Reshaping a nanobody against a DUF1508 domain-containing protein

The surface this nanobody covers is made of short strands and their neighbouring loops. It includes a polar stretch rich in threonine and asparagine, a patch of alanines and isoleucine, and a charged region where lysine and arginines sit near an aspartate. Every structure and outcome described here is computed, and none is measured in an experiment.

The target sequence is MGKFAIKPTNDGKYMFNLIANNNQVICTSQTYTSVANCKVGAESVRKNCAVDVEDQTVEGYEVLKNPKYEMYTDAGGKYRFRLKASNGEIVAASQAYADKASCLKGIRSIGSHAPDAEIVVIEPEE

The starting nanobody is QVQLQESGGGSVQAGGSLTLSCAASGYTEGISLYGWFRQAPGKENEGVAAIDVFDGSPTYADSVKGRFTISRDNAKDTVYLRMNSLKPEDTAIYYCASQNMFGGDPGKYDYWGQGTQVTVSS

Predicted complex (target, then binder):
Amino acid sequence: MGKFAIKPTNDGKYMFNLIANNNQVICTSQTYTSVANCKVGAESVRKNCAVDVEDQTVEGYEVLKNPKYEMYTDAGGKYRFRLKASNGEIVAASQAYADKASCLKGIRSIGSHAPDAEIVVIEPEE
Amino acid sequence: QVQLQESGGGSVQAGGSLTLSCAASGYTEGISLYGWFRQAPGKENEGVAAIDVFDGSPTYADSVKGRFTISRDNAKDTVYLRMNSLKPEDTAIYYCASQNMFGGDPGKYDYWGQGTQVTVSS
Repeated sequence: MGKFAIKPTNDGKYMFNLIANNNQVICTSQTYTSVANCKVGAESVRKNCAVDVEDQTVEGYEVLKNPKYEMYTDAGGKYRFRLKASNGEIVAASQAYADKASCLKGIRSIGSHAPDAEIVVIEPEE
Repeated sequence: QVQLQESGGGSVQAGGSLTLSCAASGYTEGISLYGWFRQAPGKENEGVAAIDVFDGSPTYADSVKGRFTISRDNAKDTVYLRMNSLKPEDTAIYYCASQNMFGGDPGKYDYWGQGTQVTVSS
């Protein structure tokens, strides 16, 4: 289906991308100090990918409890989402979308890819 | 955990050109948006230009449209502001800023550089 691709970051930590079958990056993780912790982060996305969306673009929106997706408008006026785990950690974040419908499709894409996505570890060269 | 370093500031005569650079380091994979801001003495900080990391789309303040161009070198984590047809009112300290996908406040710039002075004499 898709893949959780774990790779090193410029600051010597690790992150993953959830990649669709067409090689498009659906979402990106925060950094983790180890590959093991990065795998735990990927499993958290798998566990939490079917939760409700808090639409923060609506005035007076209802605050949902974690875990949840948060959909918001970025500083450039485009739509993005974050996935928060039960402890409030942001385990995944999206690229920008031009409209809300596309952003919601991105969230649904996590739900269709994450459950069966294989975790692939790309180790840095020594 | 992003550090931003501006360079390329200096003095130029009205009508001249300068190009500012902003080198990003640290967790640059988390950056979603870069912005250039400026602050003239006694004035509030104002947004000048911004560029989206994923689709490369730029935005500009009305005061600089047609004169300034923001661009990004993805391979080097570097953002540029090419400033043409400079006017004395463009004199300011110019700051590079970035929004991180994992920043605390959605819609705000999380990291800022130290600033570089641009002075345009008439």

Numbering runs sequentially along each chain and follows no antibody scheme. At the start, the binder's CDR1 loop lies against target T9 and N10, CDR2 faces target K78, R80 and Q95, and CDR3 reaches from target S29 and A93 across to Y72 and A75. Each mutant is built on the incumbent, the best design so far, and is compared with it. All replacements are in the binder.

Would the L33R and G104P mutant outcompete the starting design for the target?

Result: yes, it is predicted to, and it becomes the incumbent. In CDR1, L33 rests against target A75, whereas arginine only grazes A75 and G76. In CDR3, G104 brushes target R82, and proline makes no lasting contact. These contacts do not explain the gain. Proline may stiffen the loop in a useful shape, but neither replacement is tested alone.

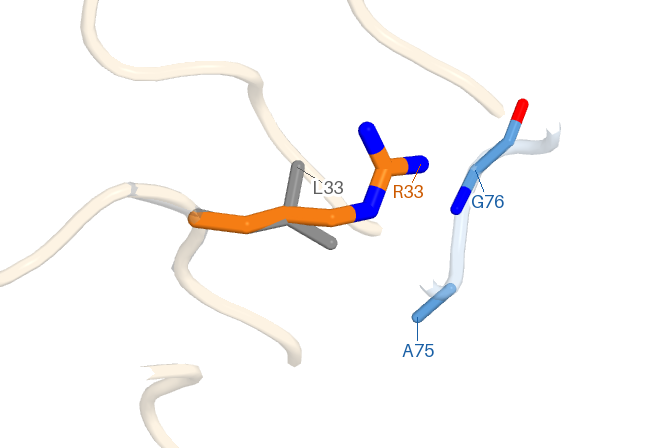
L33R near target A75 and G76, with the old side chain in gray, the new one in orange and target residues in blue. These views use one predicted model apiece and draw its polar contacts as dashes; some don't hold up in repeat predictions, and the text doesn't count them.

Is the effect of D52F with G103E on affinity enhancing, neutral or detrimental?

Result: strongly detrimental, by prediction, and the mutant is dropped. In the incumbent, CDR2's D52 forms salt bridges with target K78 and R80, though it also lies near the like charge of target D74. The backbone of CDR3's G103 hydrogen bonds to target R82. The mutant cannot be placed reliably on the target, so its contacts are unknown. Phenylalanine cannot form those salt bridges, and glutamate may not fit where glycine does.

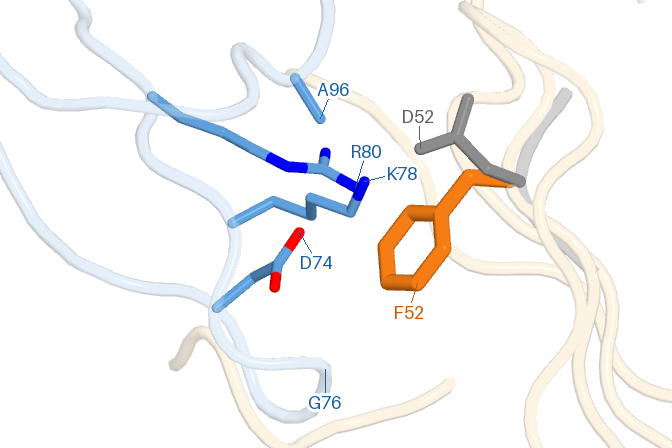
D52F with target D74, K78 and R80.

Where does the S32I and F54G mutant land relative to the incumbent?

Result: on par in predicted binding, so the incumbent stays. CDR1's S32 only skims target R80, while isoleucine packs against it. Glycine gives up the contact between CDR2's F54 and target Q95. Elsewhere, binder Q99 settles against target D74 and A75, binder E29 gains a hydrogen bond to target N10, and binder S57 loses its bond to target K78. The gains and losses may simply cancel.

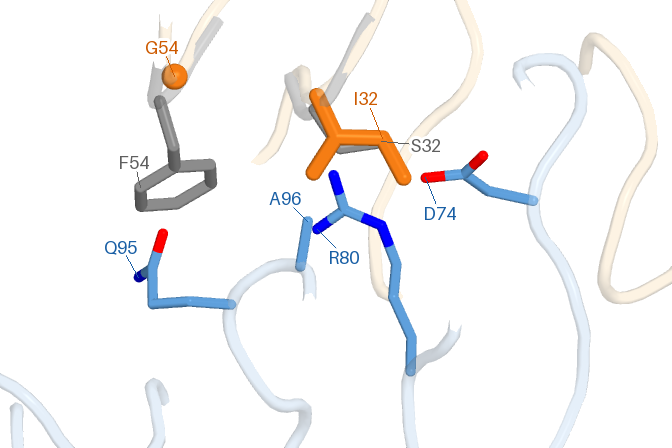
S32I and F54G with target D74, R80 and Q95.

Is binding diminished in the R33K and F102R mutant?

Result: yes, predicted binding is greatly diminished, and neither replacement is kept. Lysine preserves the charge at position 33, which has only light contact with target A75 and G76. CDR3's F102, however, nestles among target T28, S29, Q30, I90, A92 and A93. No dependable arrangement of the mutant complex emerges. The likelier culprit is the arginine, which brings a charge to an uncharged, partly nonpolar patch.

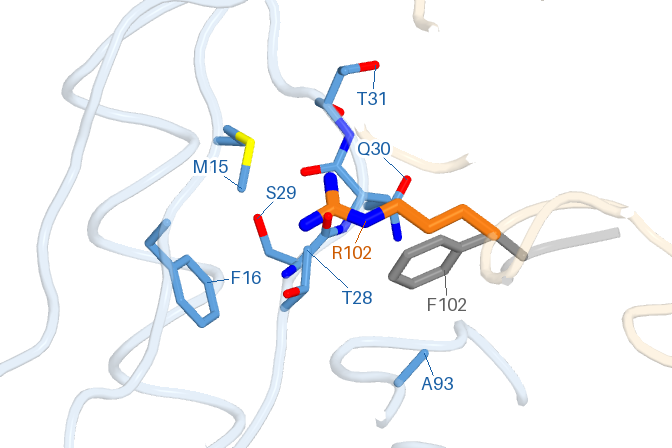
F102R, laid onto the earlier design's pose, with target T28, S29, Q30 and A93.

Would the S32Q and F102M mutant outcompete the incumbent?

Result: no, it is expected to lose, and it is set aside. Glutamine lies against target R80 more fully than serine does, and binder Q99 gains contact with target D74. Methionine keeps the phenylalanine's contacts with target S29, Q30 and I90 but loses T28, A92 and A93. A slim, flexible chain probably covers this patch less well than a ring, although the glutamine may share the blame.

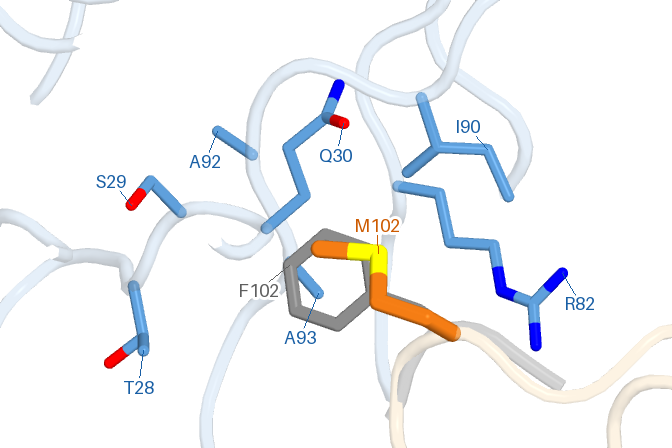
F102M with target T28, S29, Q30, I90, A92 and A93.

How should Q99E with N100S be classed: enhancing, neutral or detrimental?

Result: enhancing, in the prediction, and both CDR3 replacements pass into the new incumbent. Glutamate keeps the glutamine's hydrogen bond to the backbone of target A75 and adds packing against D74 and A75. Serine, like the asparagine before it, just brushes target R82, and binder F102 loses touch with target A92. Notice that E99 puts a negative charge beside the negative D74. Closer packing may outweigh that repulsion, or the serine may supply the benefit.

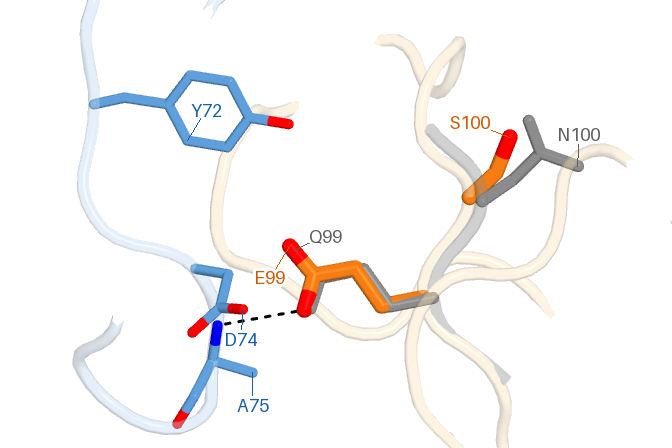
Q99E and N100S with target Y72, D74 and A75.

Where does the D52E and F102I mutant land against this incumbent?

Result: far below it in predicted binding, so it goes no further. The longer glutamate keeps the salt bridge to target K78 and loses the one to R80, which now hydrogen bonds to binder S32. Isoleucine touches the same target residues as phenylalanine: S29, Q30, I90 and A93. Farther off, binder E29 no longer packs against target N10, nor binder R33 against A75 and G76. Replacements that look conservative seem to disturb the fit well beyond their own positions.

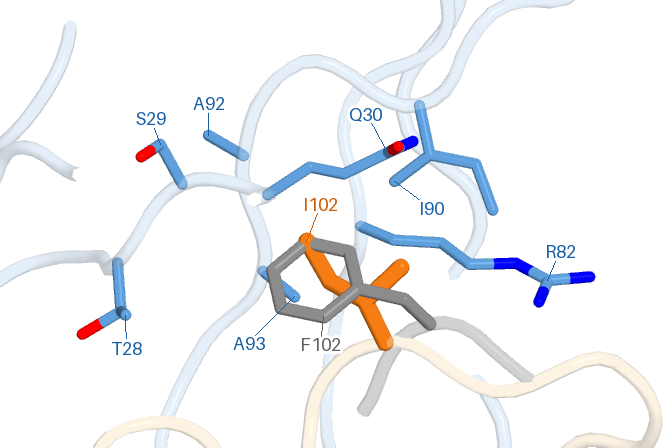
F102I with target S29, Q30, I90 and A93.

Is binding diminished by F102L alone?

Result: yes, modelled binding is diminished, and F102 stays. Leucine still reaches target S29, Q30, I90 and A93, but binder M101 loses its contact with target A93, and binder E29 its packing on target N10. This time the loss belongs to a single replacement. Being hydrophobic is apparently not enough, and the broad, flat ring may help seat the residues around it.

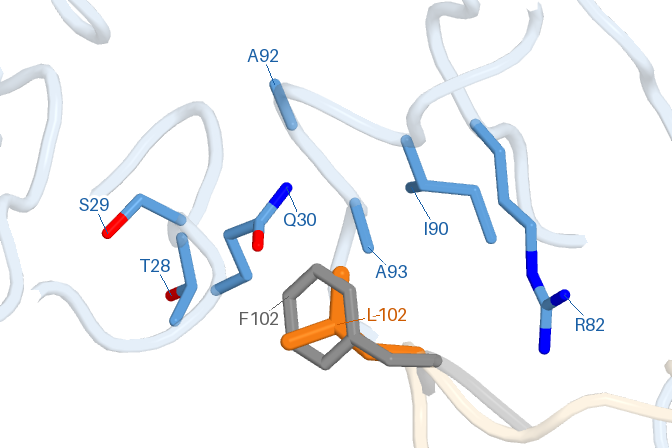
F102L with target S29, Q30, I90 and A93.

Would the E29Q and S57E mutant outcompete the incumbent?

Result: probably not, since they are predicted to be evenly matched, and the incumbent remains. CDR1's E29 lies against target T9 and N10 and hydrogen bonds to the N10 backbone, whereas glutamine merely grazes P8, T9 and N10. In CDR2, S57 hydrogen bonds to target K78, and glutamate finds no stable partner despite its complementary charge. Contacts vanish at no clear cost, which suggests that these ones are dispensable.

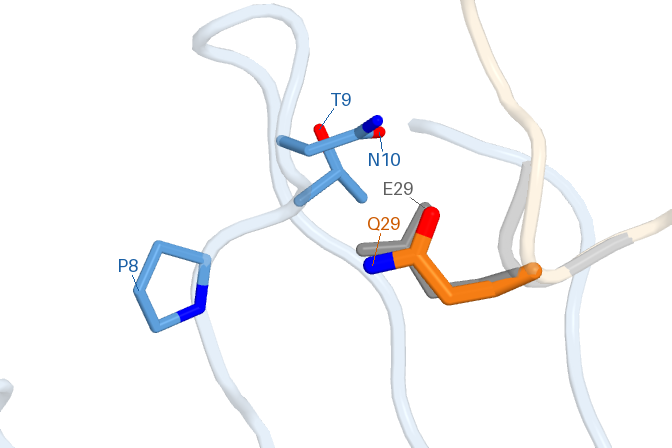
E29Q with target P8, T9 and N10.

Is G26Q with S32M enhancing, neutral or detrimental?

Result: the computed effect is heavily detrimental, and both CDR1 replacements are discarded. G26 lightly touches target N10 and D11, and glutamine touches only N10. Methionine packs against target R80, but binder D52 loses its salt bridge to that residue. Binder E29 also stops packing against target N10, and binder F54 against Q95. Losing glycine may distort the loop, or methionine may crowd R80. Either way, added packing at position 32 does not guarantee a gain.

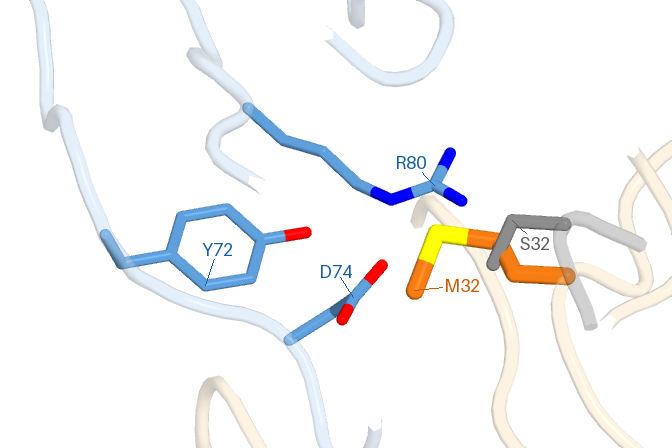
S32M with target Y72, D74 and R80.

Where does the E29Y and D52Y mutant land?

Result: far below the incumbent, by prediction, and it is not carried forward. Bulky rings replace the acid lying on target T9 and N10 and the acid paired with target K78 and R80. The mutant has no trustworthy bound position from which to read contacts. The outcome resembles that of the D52F mutant, hinting that an aromatic ring at 52 suits this charged region poorly, though each comes with a second replacement.

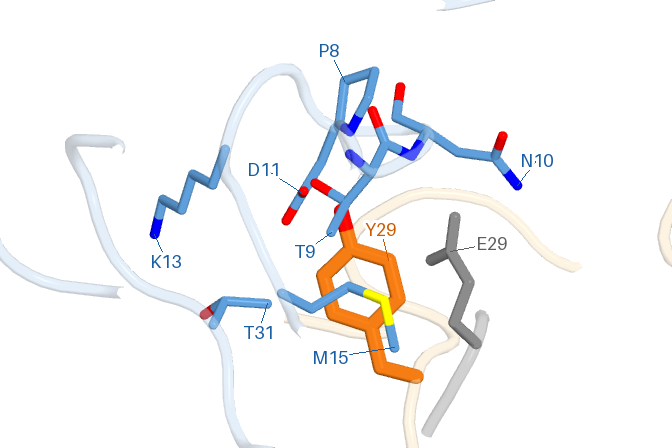
E29Y, laid onto the earlier design's pose, with target T9, N10 and D11.

Is binding diminished by D105R?

Result: no, it is predicted to be enhanced, and R105 joins the incumbent. This CDR3 aspartate has no consistent target contact, and arginine only brushes target R82, a like charge. Binder E99 even loses its packing against target A75. The gain belongs to this one replacement, yet the contacts do not account for it. An effect on loop shape or overall charge is possible.

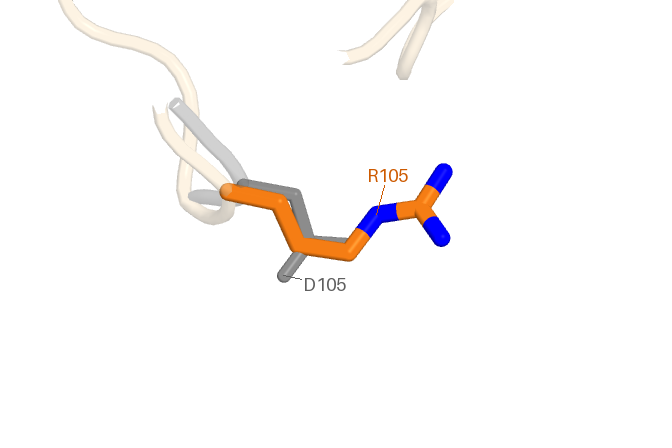
D105R, with no target residue close enough to be drawn.

Would the E29D and D55R mutant outcompete the incumbent?

Result: no, it is expected to lose by a wide margin, and it is dropped. The shorter aspartate loses the glutamate's hydrogen bonds to target N10 and only skims T9 and M15. In CDR2, arginine abolishes the salt bridge from D55 to target K78 and makes no steady contact itself. Binder D52 loses K78 too. Since the E29Q mutant gives up N10 bonding at little cost, the charge reversal facing lysine is the stronger suspect.

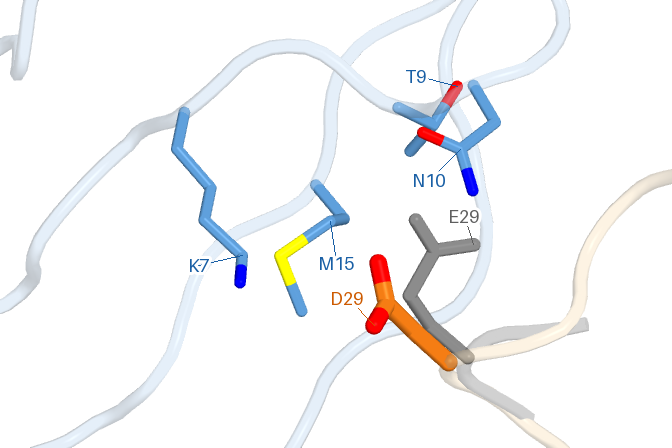
E29D with target T9, N10 and M15.

Is S32I with F54G enhancing, neutral or detrimental on the present incumbent?

Result: enhancing, according to the prediction, and both replacements are kept. As before, isoleucine packs against target R80 and glycine gives up target Q95. Binder E99 regains its packing on target A75. Meanwhile binder Y27 loses target M15, D52 its salt bridge to target R80, and framework D77 its hydrogen bond to target N10. The contacts alone do not explain the improvement. The same pair is neutral before E99, S100 and R105 arrive, so its value appears to depend on the background.

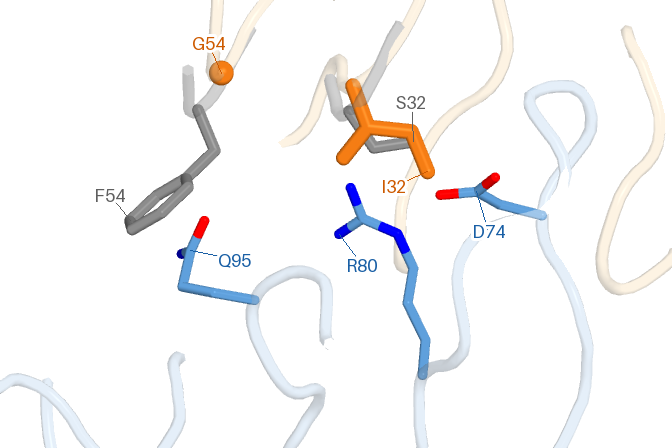
S32I and F54G with target D74, R80 and Q95.

Where does the D55E and G107E mutant land relative to the incumbent?

Result: far below it in modelled binding, so the incumbent stands. At 55, the salt bridge to target K78 gives way to a backbone hydrogen bond. CDR3's G107 lies lightly along target Y72, T73, D74 and A75, whereas glutamate presses against D74. Both the lost bridge and the added acid could hurt, although E99 shows that an acid near D74 is not always ruled out.

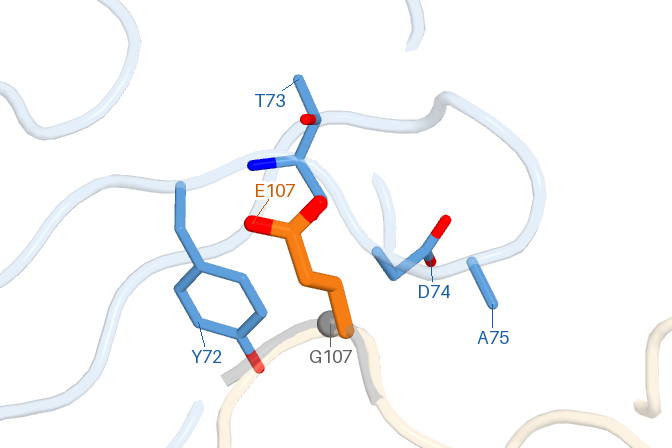
G107E with target Y72, T73, D74 and A75.

The best design overall carries S32I, L33R, F54G, Q99E, N100S, G104P and D105R. It is predicted to bind far better than the start, and its interface is modelled with confidence.

Its sequence is QVQLQESGGGSVQAGGSLTLSCAASGYTEGIIRYGWFRQAPGKENEGVAAIDVGDGSPTYADSVKGRFTISRDNAKDTVYLRMNSLKPEDTAIYYCASESMFGPRPGKYDYWGQGTQVTVSS

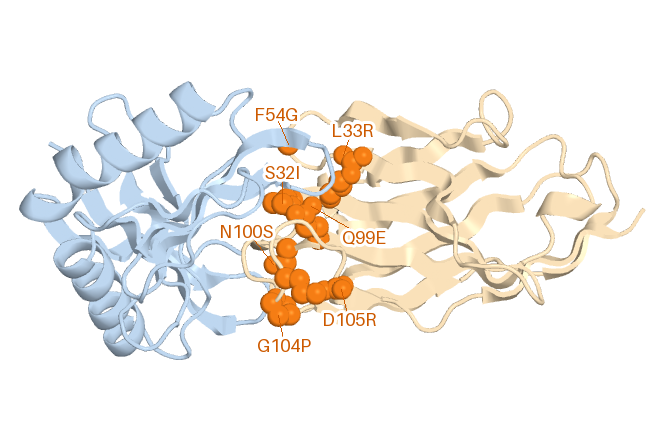
The final complex, with the target in pale blue, the binder in pale orange and the side chains that differ from the start as orange spheres.

What, then, does this target want from a binder? The predictions favor an aromatic ring at binder 102, spread over target T28, S29, Q30, I90 and A93, with M101 packed beside it. Leucine is inferior there, and mutants carrying methionine, isoleucine or arginine also lose. They favor short acids at binder 52 and 55, paired with target K78. Every mutant that alters either one does much worse, though always alongside another replacement.

Around these anchors, the favored design packs I32 against target R80, with glycine at 54, and sets R33, E99 and Y109 against target A75. Binder G103 bonds through its backbone to target R82, and P106 rests on target Y72 and R82. Binder Y27, T28 and E29 cover the target's T9 and N10 edge, where glutamine at 29 appears tolerable. Arginine is favored over aspartate at 105, despite making little contact.

The predictions argue against rings at 52, a positive charge at 55 or 102, and large side chains in place of glycines 26, 103 and 107, although all of that evidence comes from paired replacements. They also suggest that a neutral pair deserves another try once the rest of the binder has changed.